Researcher: The target is the probable transcription termination protein NusA from the Asgard group: MWIKLSASGIKLSVEQMKTMRIFEGVTKVSPLDCIIDKKLDRIIFLVKRGTVGMAIGRNGTNIKKLKSIFGKDVDIVENDEEPERLIKNALGPAKVLKVDVVDRKRKGKIAFVKVSRDERGLAIGKDGRNIERARVIAKRHFDIENVIIA

The starting minibinder is: SSAAAKALKGYSAERLRALFREAAEYIYRKELAKAVAAAPESSIPEVRKFRYDFYNAFLSEVDKIQTPDDFVNLLSTMKWLFKVMLRNQLEQ

This is the structural model for those sequences.
Amino acid sequence: MWIKLSASGIKLSVEQMKTMRIFEGVTKVSPLDCIIDKKLDRIIFLVKRGTVGMAIGRNGTNIKKLKSIFGKDVDIVENDEEPERLIKNALGPAKVLKVDVVDRKRKGKIAFVKVSRDERGLAIGKDGRNIERARVIAKRHFDIENVIIA
Amino acid sequence: SSAAAKALKGYSAERLRALFREAAEYIYRKELAKAVAAAPESSIPEVRKFRYDFYNAFLSEVDKIQTPDDFVNLLSTMKWLFKVMLRNQLEQ
Repeated sequence: MWIKLSASGIKLSVEQMKTMRIFEGVTKVSPLDCIIDKKLDRIIFLVKRGTVGMAIGRNGTNIKKLKSIFGKDVDIVENDEEPERLIKNALGPAKVLKVDVVDRKRKGKIAFVKVSRDERGLAIGKDGRNIERARVIAKRHFDIENVIIA
Repeated sequence: SSAAAKALKGYSAERLRALFREAAEYIYRKELAKAVAAAPESSIPEVRKFRYDFYNAFLSEVDKIQTPDDFVNLLSTMKWLFKVMLRNQLEQ
């Protein structure tokens, strides 16, 4: 069963809600969203601007505890109301120089990302880990069909 | 485990499910009343529908309750969610 939690139109299952409750219990940060990525066996949490450090915890203590509880990798991404900034945040740790979102009409919206030449591999990440995080978030929150590193 | 889970030790799955329905209805009615009282009149239908949809989502999970831990986890999540919904409403 999927139900919208906020006016943003994202849908949440009861399993996602259970996961979000646990996250808040550990981090003391209320997550805005939870994406269960079965392909890469991780959970991605979206948090309010300025709360990512509290969510990670000193020396990563909260993230380590969450990984232990869930038995999966845990990613924390800072939310932004602007799609360009959200995509930049979702591609951290890579240094993103520019994000352009272009509406291709029938193909939908596509985000083109420029990174420094030395950081293209980091922006993609091992097994596409970082680019796929940006793609899932961009699609879910802004209906952006693809994220392409130029 | 929580003290609530220990207090429910020995309860059958059937009894846990019945208890959950009763507790969930109480939480739903109480939290809906708070949300309606805090809402502008024009938004009350949306506020009611939003809470009802979530309440139904939790009721649809009742048959998955097998143990006291299942009961506590589901009920705690429902309580938490209604708190989040009210907080978000008040921040708008």

Where do they meet?

Modeller: Binder helices 3 and 4 cover the target's N-terminal loop, around Ile3 and Leu5, and a target helix bearing Val14, Met17, Arg21 and Glu24. All structures and binding effects here are computed predictions, not experimental findings.

Researcher: Binder Leu81 rests against target Met17. Does L81E make a better or worse binder?

Modeller: A far worse one, by prediction. No reliable pose emerges, probably because burying a carboxylate among hydrophobic side chains is costly.

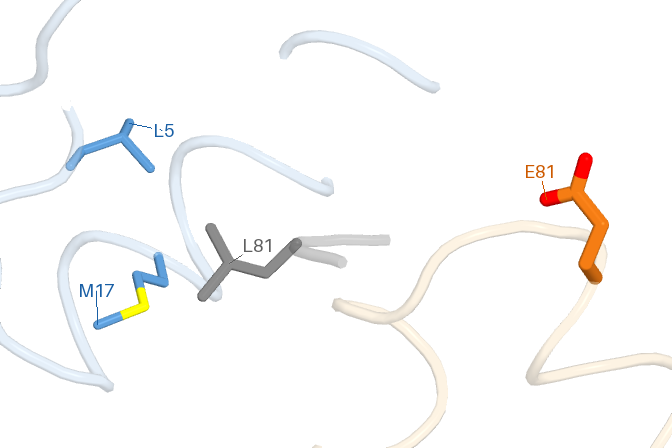
L81E laid onto the earlier pose near Leu5 and Met17, with the old side chain gray, the new orange and target residues blue. Throughout, dashed lines are the polar contacts of just the one model drawn; the description keeps to bonds found in a majority of the models.

Researcher: Binder Ser60 grazes target Met1. How does S60F compare with the incumbent, our best design so far?

Modeller: It is predicted to bind worse. The ring settles against Met1, but salt bridges to target Glu24 and Lys48 disappear, suggesting that its bulk shifts the interface.

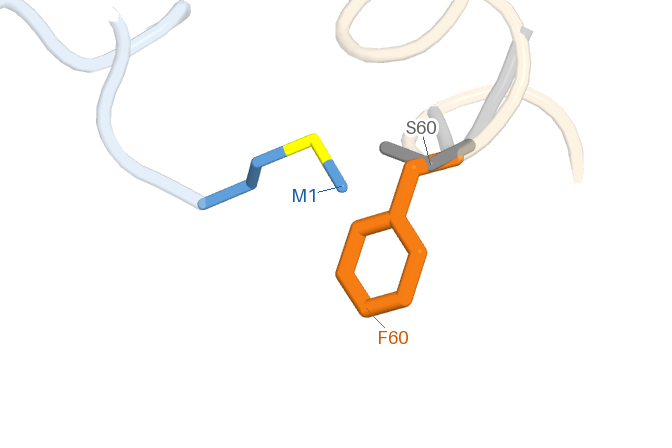
S60F beside target Met1.

Researcher: Binder Phe50 contacts target Lys4 and Leu5, and binder Leu81 meets target Met17. F50M+L81A would impair recognition: true?

Modeller: Not true; predicted recognition improves greatly, making this mutant the incumbent. Met50 lies against target Leu5 and Ser6, while Ala81 only brushes Leu5 and Met17. Less bulk may let the helices seat better, though neither change can be credited alone.

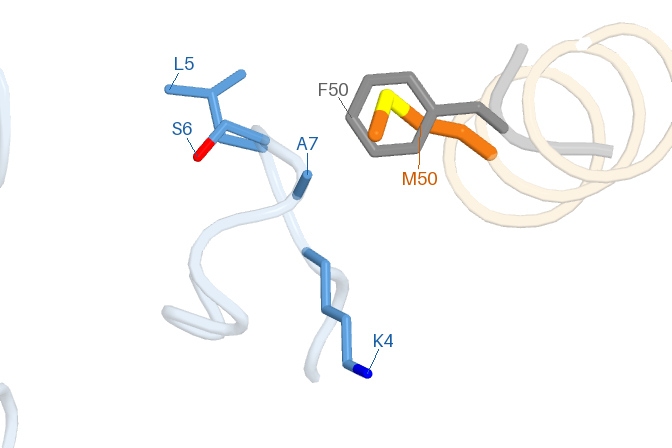
F50M beside target Lys4, Leu5, Ser6 and Ala7.

Researcher: Binder Tyr52 has no lasting target contact. Is Y52E worth pursuing?

Modeller: Not for binding, which is modelled as about the same. Glutamate also stays clear of the target, which may explain the tolerance, although binder Met50 loses target Leu5.

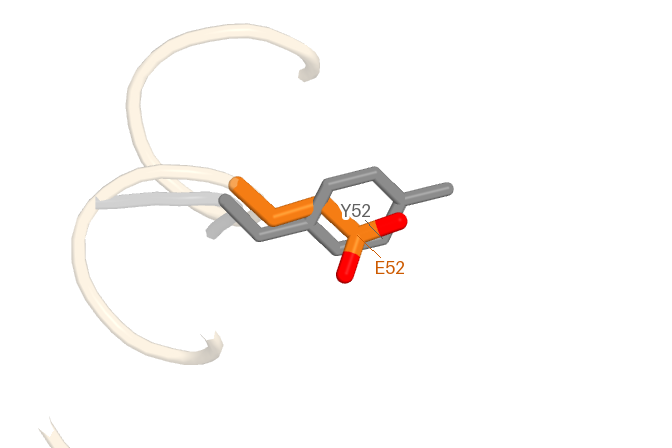
Y52E, with no target residue close enough to draw.

Researcher: Binder Phe58 and Glu61 both touch target Val14, and the ring also reaches Met17. Can I order F58Y+E61R without worrying about binding?

Modeller: No, predicted binding drops sharply, leaving no convincing pose. A buried hydroxyl or the charge reversal could be responsible.

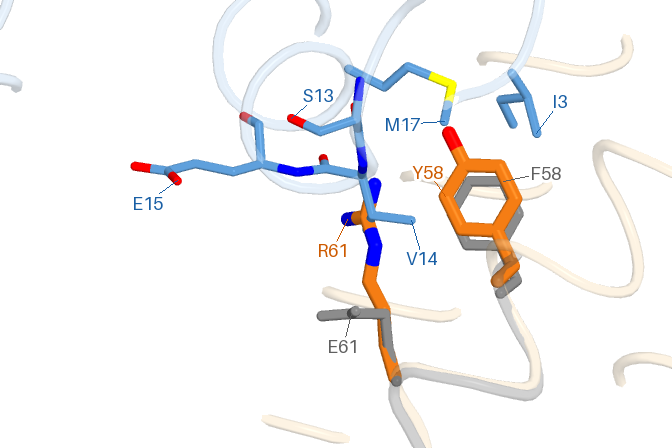
F58Y+E61R laid onto the earlier pose near target Val14, Glu15 and Met17.

Researcher: Binder Asn73 now just skims target Arg21. Is N73L tolerated without loss of affinity?

Modeller: No, computed affinity falls. Leucine leans on target Lys18 instead; a polar side chain may better suit this charged edge.

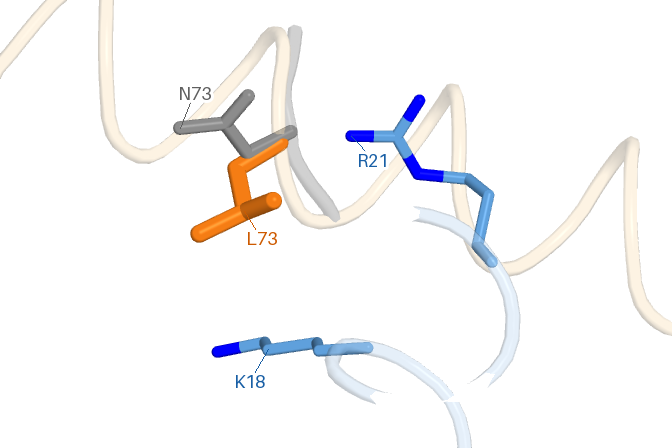
N73L beside target Lys18 and Arg21.

Researcher: Binder Asp53 grazes target Ile3, and binder Glu61 meets target Val14. Is D53W+E61L better or worse?

Modeller: Far worse in the prediction. Trp53 finds no stable partner, while Leu61 keeps Val14. Two negative charges are gone, but the contacts do not explain the drop.

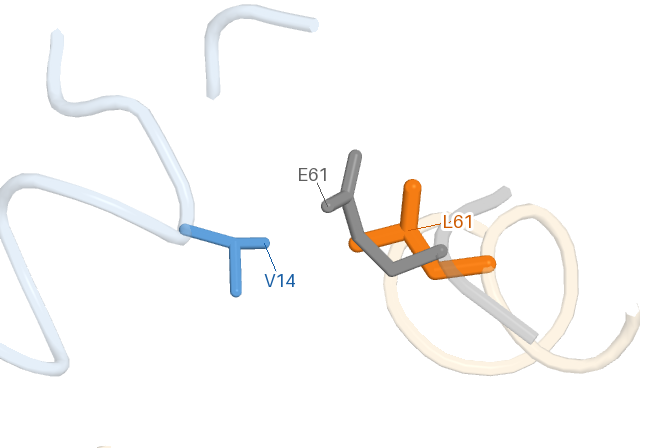
E61L beside target Val14.

Researcher: Binder Phe54 sits among target Ile3, Lys4, Leu5 and Met17, while binder Asn73 skims Arg21. How does F54R+N73R compare with the incumbent?

Modeller: It is predicted to bind comparably, but in a different pose. Arg54 hydrogen-bonds to the backbone of target Phe70, near the like charge of target Lys72, and binder Arg73 has no steady partner. That says little about arginine at the original site, and the incumbent stays.

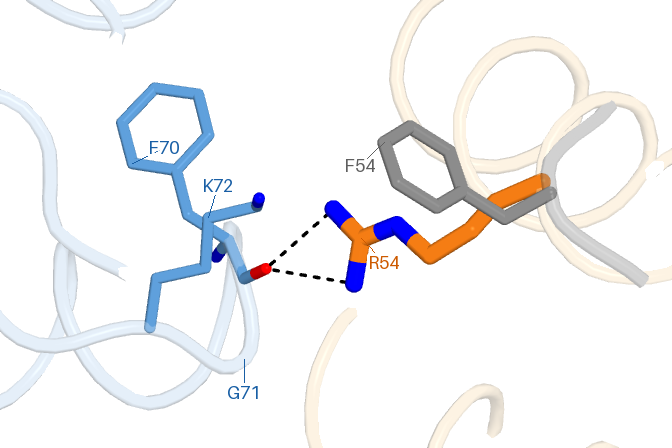
F54R near target Phe70, Gly71 and Lys72, with the old binder laid onto the new pose.

Researcher: Binder Ser76 contacts target Arg21, and binder Met85 brushes target Leu5. Is it true that S76A+M85I would impair recognition?

Modeller: No, modelled recognition holds steady. Ala76 keeps Arg21, and Ile85 presses against target Leu5 and Met17. Gains here and elsewhere may offset binder Arg87 losing target Glu24 and Ser30. Neither change is kept.

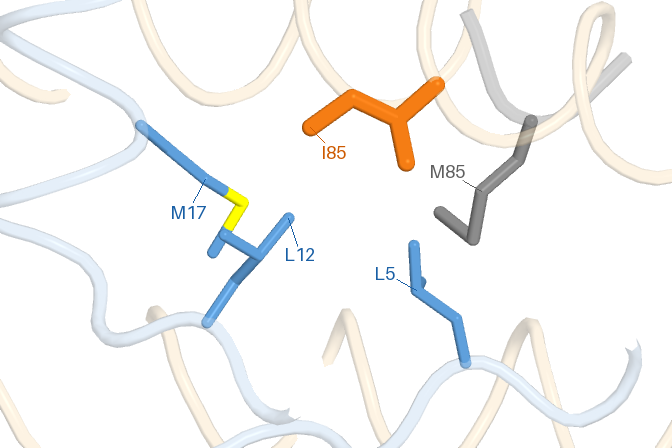
M85I beside target Leu5, Leu12 and Met17.

Researcher: Binder Ala4, in helix 1, is off the interface, while Phe58 touches target Val14 and Met17. Is A4L+F58I worth pursuing?

Modeller: Yes, it is predicted to bind better and becomes the incumbent. Ile58 keeps only Val14, while target Leu5 gains packing from binder Trp80 and a backbone hydrogen bond with binder Asn88. Leu4 makes no steady contact, so a better fit at 58 is plausible, though not isolated.

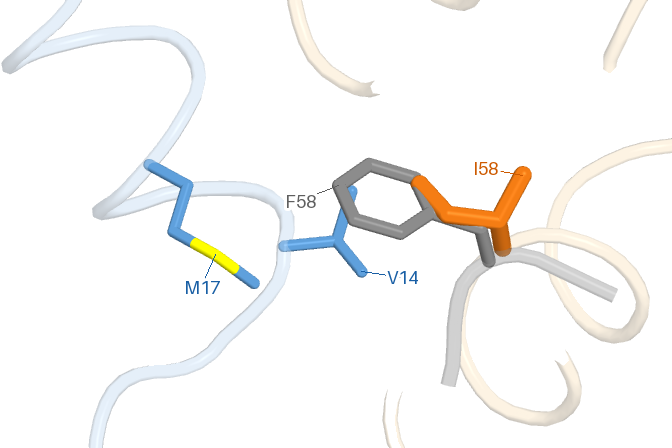
F58I beside target Val14 and Met17.

Researcher: Binder Glu61 still meets target Val14, and binder Asn73 skims Arg21. Can I safely order E61D+N73F?

Modeller: No, binding is expected to fall steeply. Asp61 keeps Val14 and adds a salt bridge to target Lys18, while Phe73 covers target Lys18, Arg21 and Ile22. These added contacts leave the loss unexplained.

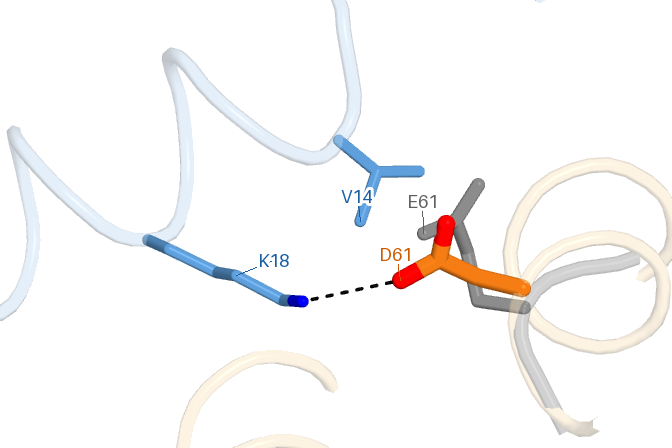
E61D beside target Val14 and Lys18.

Researcher: Binder Phe54 contacts target Ile3 and Met17, and binder Ala57 contacts target Met1 and Ile3. Is F54V+A57W tolerated?

Modeller: No, much predicted affinity is lost. Val54 retains only Ile3, while Trp57 spreads across the target's first three residues, Ser13, Val14 and Met17. The indole may act as a wedge, or valine may be too short.

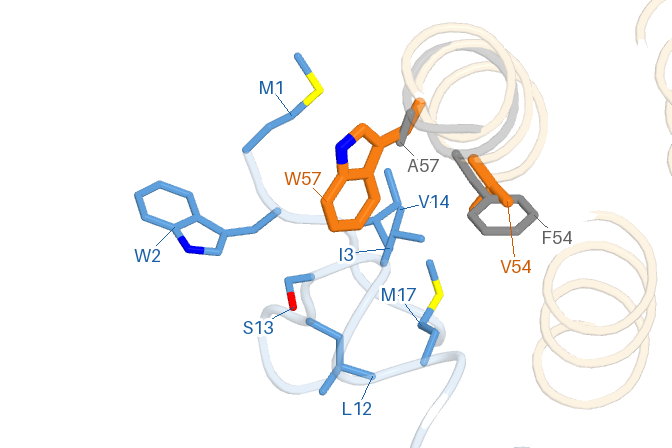
F54V+A57W among target residues including Met1, Ile3, Val14 and Met17.

Researcher: Binder Met50 now lies on target Ser6 and Ala7, with binder Ala57 on Met1 and Ile3. Does M50V+A57R make a better or worse binder?

Modeller: A worse one, as modelled. Val50 keeps only Ser6; Arg57 touches target Met1 and Val14 and hydrogen-bonds to the Met1 backbone. Lost reach at 50 or crowding at 57 could outweigh that bond.

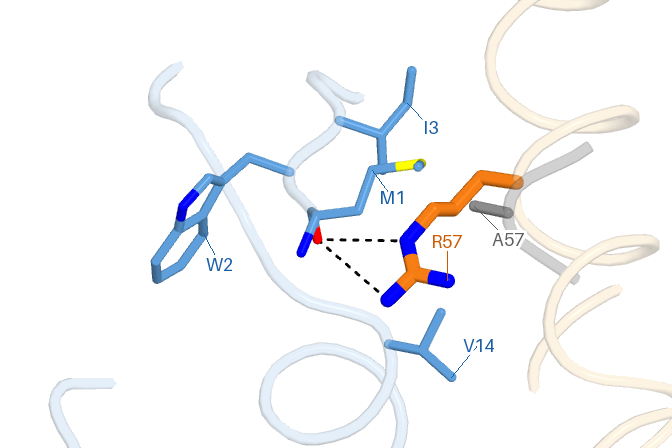
A57R beside target Met1, Trp2, Ile3 and Val14.

Researcher: Binder Ser76 rests on target Arg21, and binder Arg87 hydrogen-bonds to target Ser30. How does S76A+R87S compare with the incumbent?

Modeller: Predicted binding is comparable, so the incumbent stays. Ala76 holds Arg21, while Ser87 loses touch with the target. The hydrogen bond may be worth little where water competes for it.

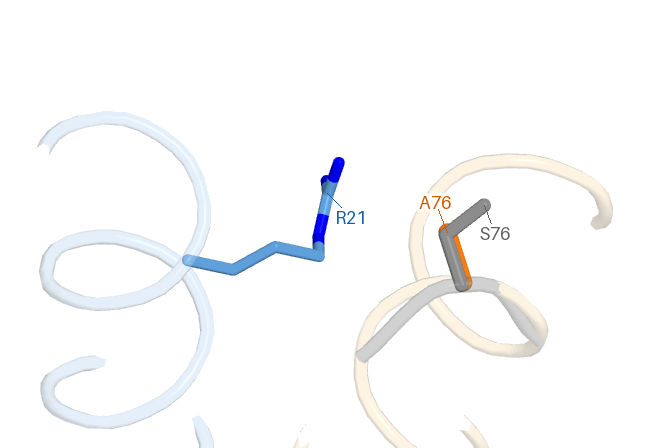
S76A beside target Arg21.

Researcher: Binder Asp53 grazes target Met1 and Ile3, as binder Ala81 does Leu5 and Met17. D53M+A81F would impair recognition: true?

Modeller: True, and severely, according to the prediction. Met53 meets target Ile3, and Phe81 reaches target Leu5, Leu12 and Met17. However, binder Trp80 and Val84 lose Leu5, and Met50 loses Ser6. The ring may push the target loop away, though D53M could contribute.

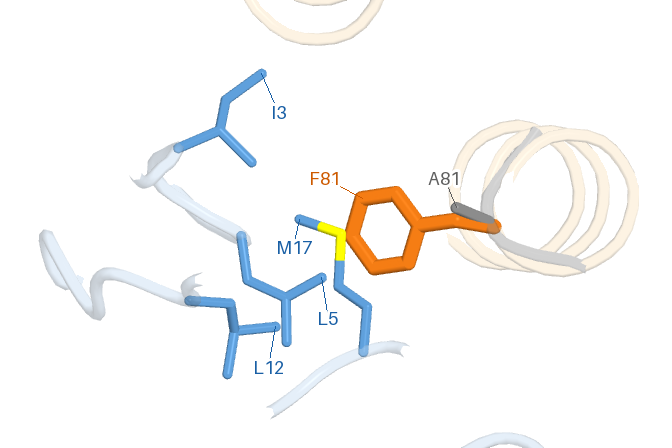
A81F beside target Ile3, Leu5, Leu12 and Met17.

Researcher: Binder Phe54 sits against target Ile3 and Met17. Is F54L worth pursuing?

Modeller: Yes, computed binding improves, and this mutant becomes the incumbent. Leucine keeps both partners, although binder Ala57 loses Ile3. It probably supplies enough hydrophobic reach with less bulk.

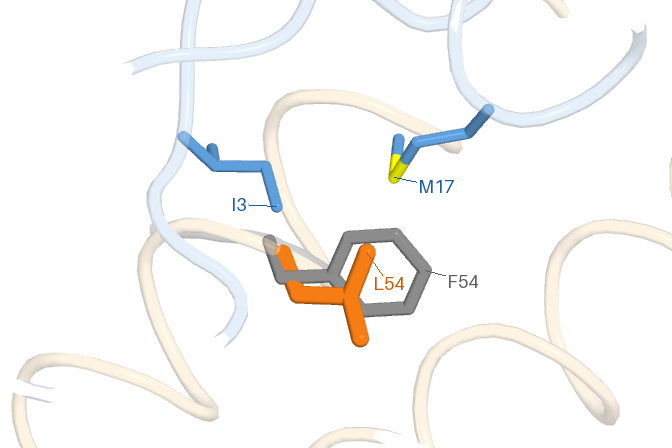
F54L beside target Ile3 and Met17.

Researcher: Binder Leu54 contacts target Ile3 and Met17, and binder Ala81 brushes Leu5 and Met17. Can I order L54I+A81R without risking binding?

Modeller: No, expect a large loss, with no dependable pose predicted. A long, charged arginine probably fits poorly in this hydrophobic spot, though altered branching at 54 may also matter.

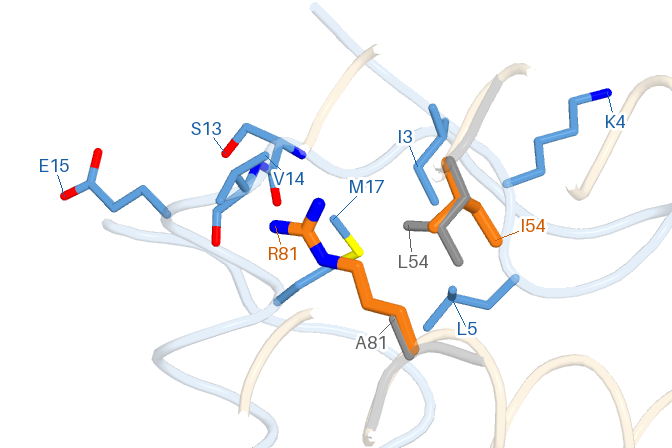
L54I+A81R laid onto the earlier pose near target Ile3, Leu5, Val14 and Met17.

Researcher: Which design is best overall?

Modeller: The one carrying A4L+F50M+F54L+F58I+L81A, predicted to bind far better than the start, with a confidently modelled interface: SSALAKALKGYSAERLRALFREAAEYIYRKELAKAVAAAPESSIPEVRKMRYDLYNAILSEVDKIQTPDDFVNLLSTMKWAFKVMLRNQLEQ

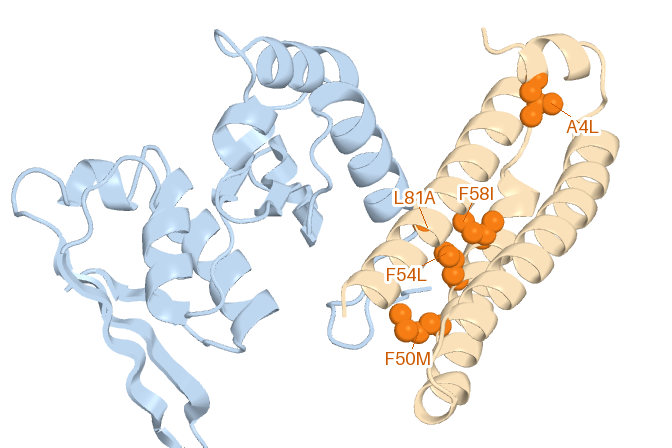
The final complex, with the target pale blue, the binder pale orange and side chains differing from the start as orange spheres.

Researcher: What does this target want from a binder?

Modeller: The predictions favor medium-sized aliphatic side chains on binder helix 3: Met50 on target Ser6 and Ala7, Leu54 on target Ile3 and Met17, and Ile58 on target Val14. They also favor small residues at binder positions 57 and 81.

On helix 4, Thr77 and Trp80 cover target Met17 and hydrogen-bond to Arg21 and Glu24 respectively. Binder Val84, Met85 and Asn88 hold target Leu5, while binder Lys83, Arg87 and Glu91 form salt bridges with target Glu24 or Lys48. Most of these are never varied, and Arg87 appears dispensable.

Avoid charge or bulk at 81, large residues at 57 and 60, and hydrophobic replacements for Asn73. Keeping binder Asp53 and Glu61 looks prudent, though that evidence comes only from paired changes. Extra contacts often accompany worse predicted binding here, so fit appears to matter more than added bulk.